Substitutions in a nanobody against a MoaD/ThiS family protein

The target was a member of the MoaD/ThiS family of small sulfur carrier proteins. Its modelled binding site combined a hydrophobic patch on its strands, a cluster of basic side chains, and a loop rich in proline and glycine.

Target sequence: MELMLRFFANFRETVGQKTIRREYADGSTVGDVLRDLSDEHPKMELFDDDGSLREYLTVMKEGRDITYIDGLETELTDGDRVSVFPPVAGGSRSSPHATHR

Starting nanobody: QLQLVESGGGLVQAGGSMRLSCAASGSIINSDMGWHRQAPGKQRELVAAIDSDDYVIDDSVKGRFTISRDNTKNTVYLQMNSLKVEDTAVYYCARLSSAGSDHDYWGQGTQVTVSS

Folding the sequences together gives this model.
Amino acid sequence: MELMLRFFANFRETVGQKTIRREYADGSTVGDVLRDLSDEHPKMELFDDDGSLREYLTVMKEGRDITYIDGLETELTDGDRVSVFPPVAGGSRSSPHATHR
Amino acid sequence: QLQLVESGGGLVQAGGSMRLSCAASGSIINSDMGWHRQAPGKQRELVAAIDSDDYVIDDSVKGRFTISRDNTKNTVYLQMNSLKVEDTAVYYCARLSSAGSDHDYWGQGTQVTVSS
């Protein structure tokens, strides 16, 4: 299946492109995509040392935050867009999640 | 340090419209900007984001909300149409992450209350 990966702010700078089209096996998850990106671009710092997604990142499948689907286990289909947003700069005033993964 | 001030919130009837403004104290032309909201008892969530020539909008507000920017006024807008009670939240403007030396903060937020 073909996916469209979209990057914002400093992630766009780190990846070097705003948009990447990439092939994945059918049944691949958001987690599979993000792990590949993390391996290719360690400076994105997508995961904590325990393998969980770093706090305050926003990742969307199409226009829906994956936290409202299945998180990293969210399944992808052909033509899906995955958008990756870094944390808000200076956003340490409050925690956006009650649960830390 | 860049400051962001939200305005335009208030009380509105369901089905109504409202436009939020986010005035920045400096240039935002090279910045990706976002509108976030936090409903009572919920986490702050991204509603819409905009870069220089494209945008993302959350599916729950797609077709109802529109994000835009005016770089000459250093202002970002959120046009909210067909408002629902579930859109009730504090709406925050933000600059999406830049290199780590920046001390940008969220704005103070503007309350939007949608009554049935």

All the structures and binding outcomes here were computed, and none was measured. Residues are numbered sequentially along each chain, without an antibody numbering scheme. Each variant was made from the current lead, initially the starting nanobody.

We began with Tyr55Thr in CDR2, where the tyrosine's backbone hydrogen-bonded to target Arg6. With threonine in place, predicted affinity was about the same, and the substitution was not kept. Thr55 only grazed Arg6, suggesting that the bond was dispensable.

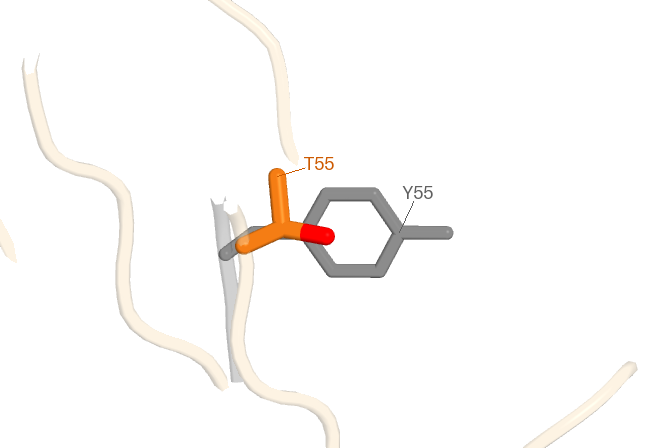
Tyr55Thr is shown with the old side chain gray and the new one orange, with no target residue (blue in other close-ups) near enough to draw. The close-ups each come from a single predicted structure, whose polar contacts are dashed; the description keeps to bonds found in a majority of the models.

Val56Asn altered a CDR2 residue that rested against target Phe8 and Phe85. The modelled grip loosened greatly. No reliable pose emerged, but a polar amide probably suited these aromatic rings much less well than valine's methyl groups.

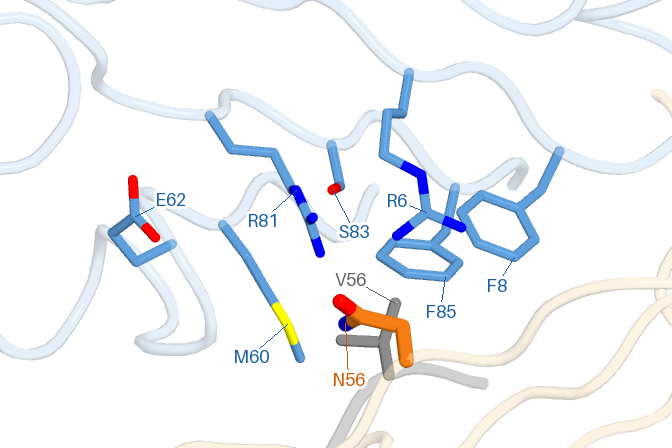
Val56Asn is shown with target Phe8, Met60 and Phe85.

Next came Asp32Trp/Arg95Trp/Ser98Met. In CDR1, Asp32 formed a salt bridge with target Arg12 and lay against Ala9, hydrogen-bonding to its backbone. In CDR3, Arg95 and Ser98 skimmed target Val88 and Ala89, respectively. The calculation suggested poorer binding and gave no dependable pose. Losing the aspartate's polar bonds was a plausible cause, though not an isolated one.

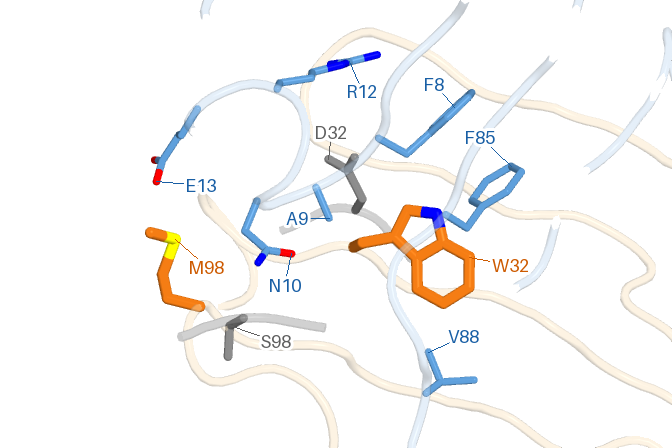
Asp32Trp/Ser98Met appears with target Ala9, Asn10 and Arg12.

Asp32Ile/Asp58Pro/Asp104Phe replaced that same aspartate, along with Asp58, which brushed target Met60, Gly63 and Asp65, and Asp104, which had no steady partner. Predicted affinity fell sharply, and the binder could not be placed with confidence. Isoleucine could not form the salt bridge, and proline may also have distorted CDR2.

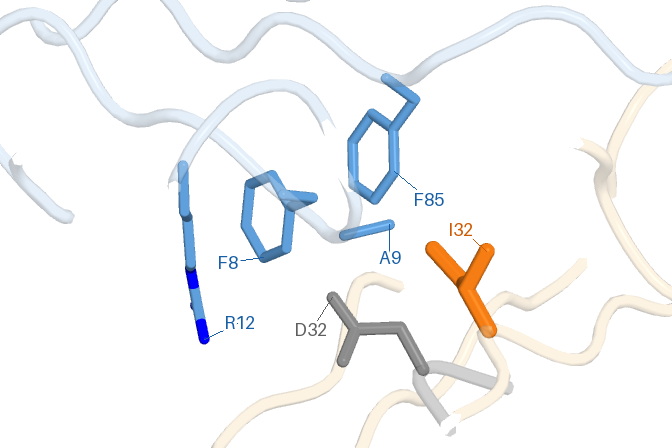
Asp32Ile is drawn with target Phe8, Ala9, Arg12 and Phe85.

In Asp51Thr/Asp53Glu/Leu96Asp, both original aspartates had paired with target Lys18, and Asp51 also with target Arg12. Leu96 had lightly touched target Ala9, Phe85, Pro87 and Val88. The computed hold became far weaker, with no trustworthy pose. Removing a charge from the basic cluster's reach, or adding one beside hydrophobic residues, could each have been costly.

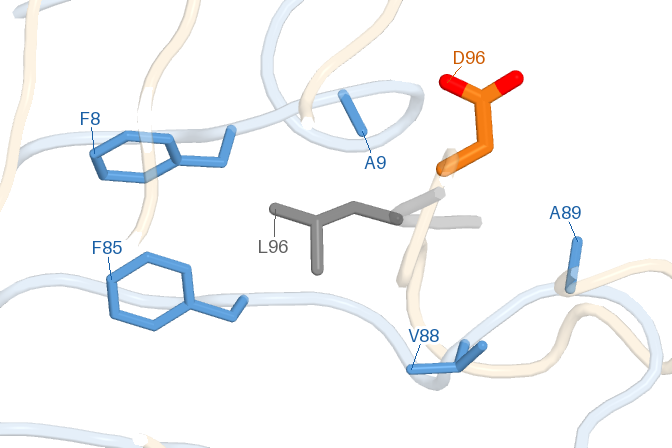
Leu96Asp is laid onto the earlier design's pose, with target Ala9, Phe85 and Val88.

Arg95Ile/Tyr105Gln changed CDR3 residues that grazed target Val88 and Ala89, respectively. Modelling suggested essentially unchanged binding, so the starting nanobody remained the current lead. Both replacements also made only glancing contact, as one would expect at the rim of an interface.

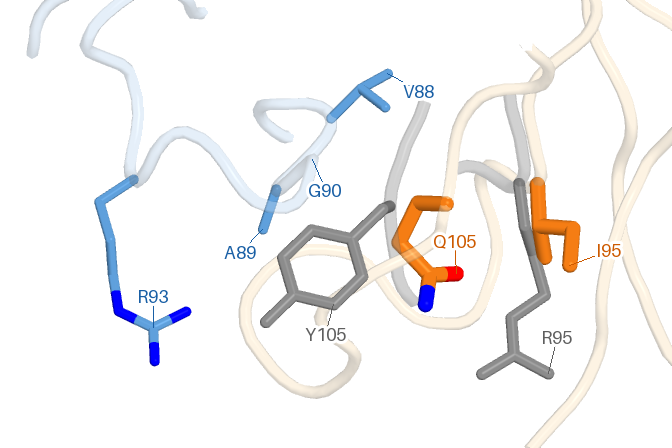
Arg95Ile/Tyr105Gln is shown with target Val88, Ala89 and Gly90.

Ser97Pro replaced a CDR3 serine in faint contact with target Ala9, Asn10 and Pro87. Predicted affinity rose, and this became the current lead. Pro97 nestled against target Pro86 and Pro87 and made a backbone-to-backbone hydrogen bond with Asn10, although binder Asp51 lost its bridge to target Arg12. The ring probably supplied nonpolar surface while steadying CDR3.

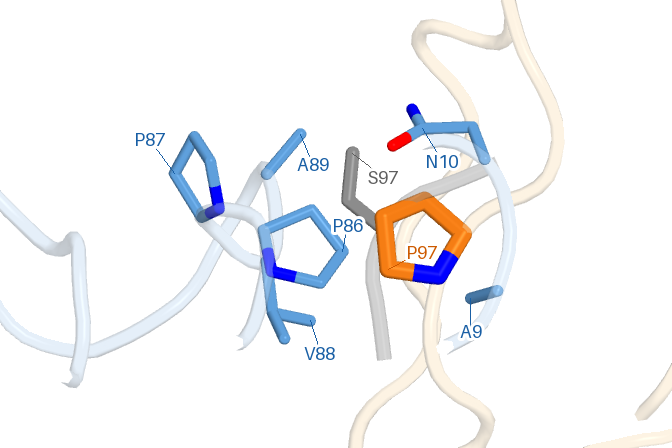
Ser97Pro appears with target Asn10, Pro86 and Pro87.

Asp32Ala/Asp53Glu/Pro97Leu exchanged that proline, together with the aspartates paired with target Arg12 and Lys18. The modelled grip slackened greatly, leaving no reliable pose. Since glutamate preserved the charge at position 53, the likelier causes were the missing Asp32 carboxylate and proline ring.

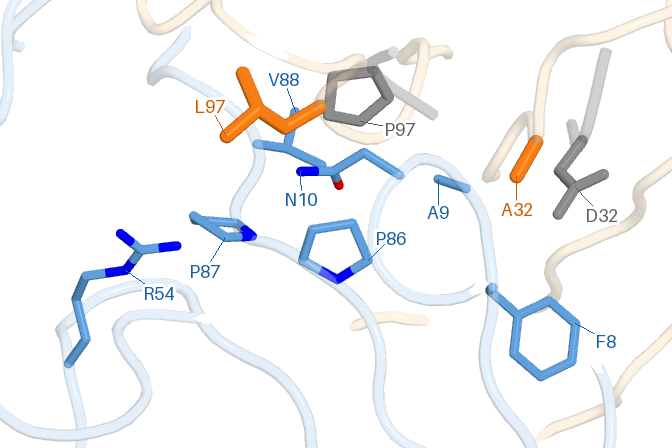
Asp32Ala/Pro97Leu is drawn with target Ala9, Asn10, Pro86 and Pro87.

Tyr55Thr/Leu96Phe/His103Leu revisited the tyrosine bonded to target Arg6. Leu96 was just reaching target Phe8, Ala9, Phe85 and Val88, while His103 had no lasting contact. The calculation pointed to better binding, and all three substitutions were carried forward. Phe96 pressed against target Phe85, Pro86 and Val88, whereas Thr55 merely brushed Arg6, Leu103 found no steady partner, and binder Trp106 lost its packing against target Gly91. The larger ring at 96 was the likeliest contributor, though it was never tested alone.

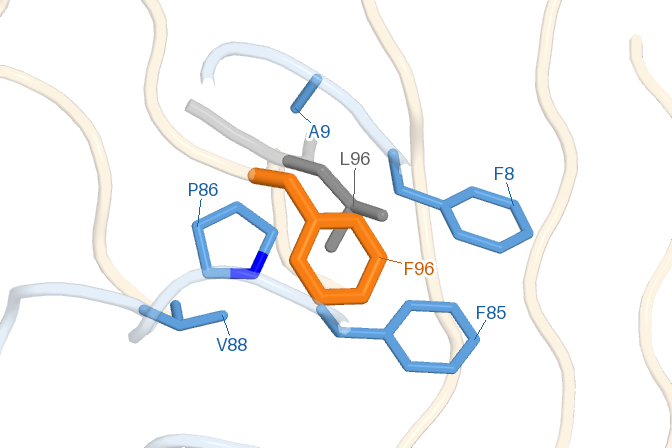
Leu96Phe is shown with target Phe85, Pro86 and Val88.

Phe96Arg/Ala99Glu replaced that ring and an alanine that skimmed target Asn10 and Glu13. Expected affinity dropped steeply. Yet Arg96 retained the packing, added target Ala9 and hydrogen-bonded to the Pro86 backbone, and binder Asp51 regained target Arg12, so the contacts did not explain the result. Burying arginine's charge, or bringing glutamate near target Glu13, may have been responsible.

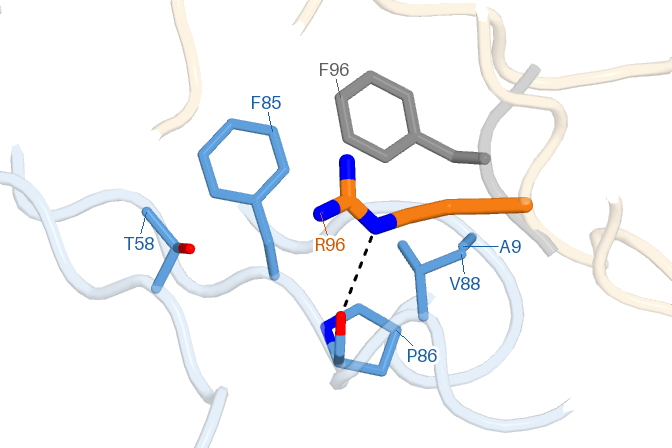
Phe96Arg appears with target Ala9, Phe85, Pro86 and Val88.

Phe96Tyr/Pro97Ser altered both CDR3 residues lying along the target from Phe85 to Val88. The predicted hold weakened. Tyr96 still met Phe85 and Val88, Ser97 kept the backbone bond to target Asn10, and binder Asp51 gained a bridge to target Arg6. However, neither new residue packed against the target's prolines, suggesting that this nonpolar fit mattered beyond the hydrogen bond.

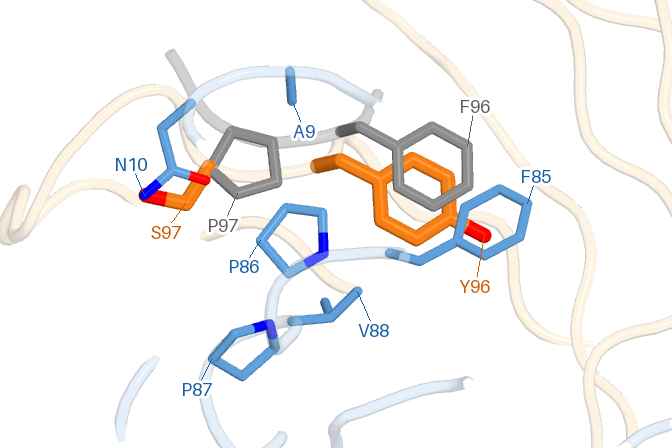
Phe96Tyr/Pro97Ser is drawn with target Asn10, Phe85, Pro86 and Pro87.

Tyr105Trp enlarged a side chain that only grazed target Val88. Modelling indicated much the same binding, and the current lead stood. Trp105 made no persistent contact, so its extra surface apparently went unused.

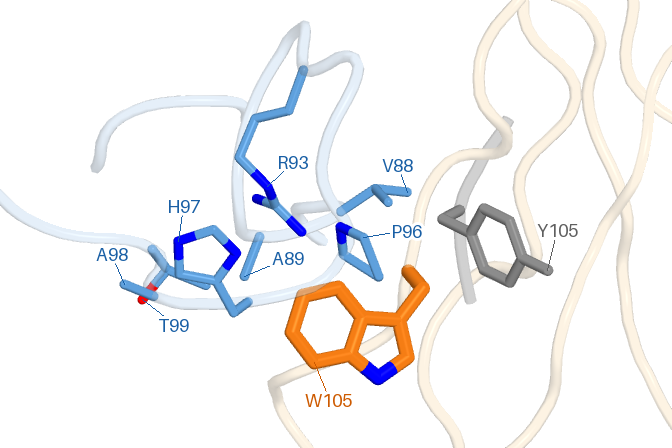
Tyr105Trp is shown with target Val88, Ala89 and Arg93.

Val56Asp/Ser98Asn/Tyr105Leu replaced the valine on target Phe8 and Phe85, a serine now brushing target Asn10 and Glu13, and the same peripheral tyrosine. Predicted affinity was far lower. Asp56 formed salt bridges with target Arg6 and Arg81 and a hydrogen bond with Ser83, keeping Phe85 but losing Phe8. The other replacements made little or no contact. As with asparagine earlier, a polar group at 56 probably fitted the aromatic patch poorly, despite its new bonds.

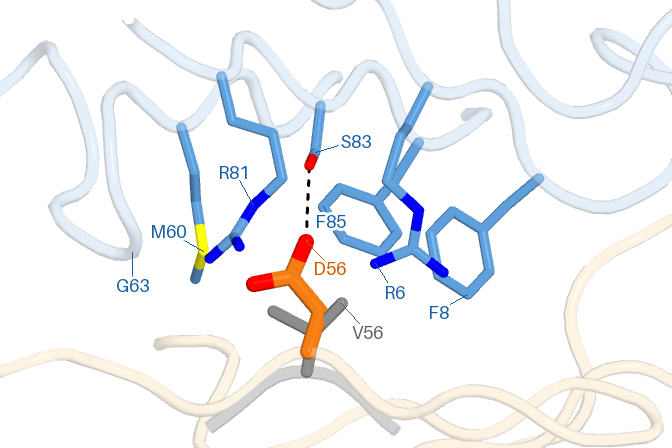
Val56Asp appears with target Arg6, Phe8, Arg81, Ser83 and Phe85.

Ser98Gly removed the side chain from the residue skimming target Asn10 and Glu13. The computed grip stayed about as it was, and the variant was set aside. Glycine kept both light contacts, and binder Asp51 gained a bridge to target Arg6. The serine hydroxyl seemed to contribute little.

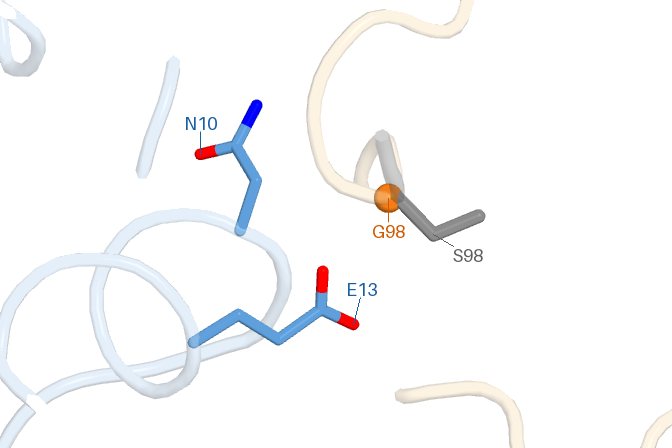
Ser98Gly is shown with target Asn10 and Glu13, the old binder laid onto the new pose.

Ser98Gly/Asp104Gly repeated that substitution and also replaced an aspartate lightly touching target Val88, Ala89 and Gly90. The calculation suggested stronger binding, and the pair entered the current lead. The glycines themselves hardly met the target, but binder Leu103 gained a backbone-to-backbone hydrogen bond with target Ala89, and Pro97 settled against target Asn10. Because Ser98Gly alone had been neutral, Asp104Gly appeared decisive, by itself or in combination, perhaps by letting CDR3 bend closer.

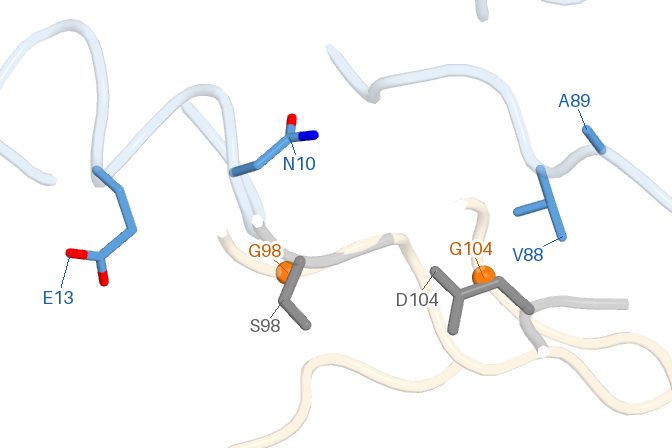
Ser98Gly/Asp104Gly is drawn with target Asn10, Glu13, Val88 and Ala89.

Ala49Met lengthened a CDR2 side chain seated against target Phe85. With methionine there, predicted affinity declined. Met49 reached target Phe8 as well, binder Leu46 took over from Val56 against target Met60, and Asp51 regained target Arg12. The contacts gave no clear explanation, although methionine may have crowded the valine.

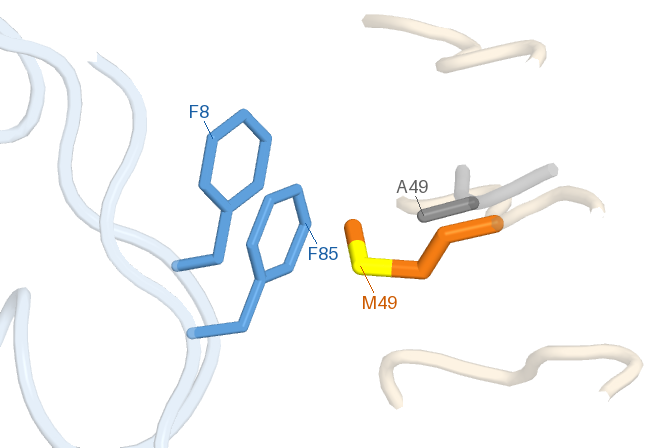
Ala49Met appears with target Phe8 and Phe85.

The best design overall therefore carried Tyr55Thr/Leu96Phe/Ser97Pro/Ser98Gly/His103Leu/Asp104Gly. It was predicted to bind far better than the starting nanobody, and its interface was modelled with moderate confidence.

Final sequence: QLQLVESGGGLVQAGGSMRLSCAASGSIINSDMGWHRQAPGKQRELVAAIDSDDTVIDDSVKGRFTISRDNTKNTVYLQMNSLKVEDTAVYYCARFPGAGSDLGYWGQGTQVTVSS

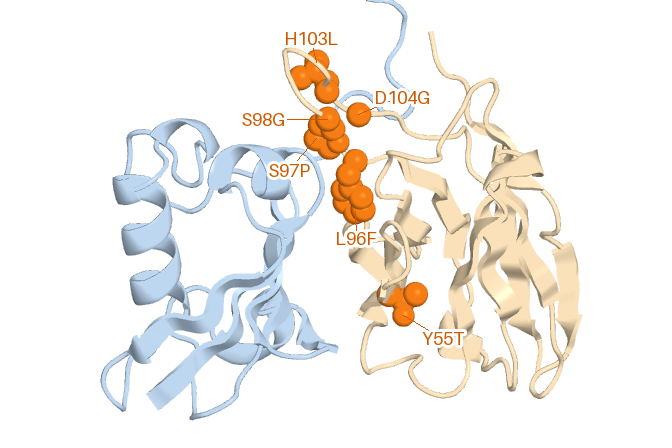
The whole final complex is shown with the target pale blue, the binder pale orange, and side chains that differ from the start as orange spheres.

So what did this target want from a binder? The predictions favored compact nonpolar side chains over its Phe8, Met60 and Phe85 patch, supplied by binder Leu46, Ala49 and Val56. Along the target's Pro86 to Gly91 loop, they favored phenylalanine at 96, proline at 97 and glycine at 104, accompanied by glycine at 98, with Leu103 and Trp106 adding packing and hydrogen bonds to the target's backbone.

Around that core, the favored design kept acidic residues facing basic ones: binder Asp32 with target Arg12, and Asp51, Asp53 and Asp54 with target Lys18. Framework Glu45 and Asp59, never varied, hydrogen-bonded to target Tyr68 and Gly63. Binder positions 55, 98 and 105 tolerated some change. The predictions argued against polar residues at 56 and methionine's bulk at 49 and, from combined substitutions only, against charge at 96 or the loss of Asp32. Extra salt bridges did not rescue variants that disturbed the nonpolar core.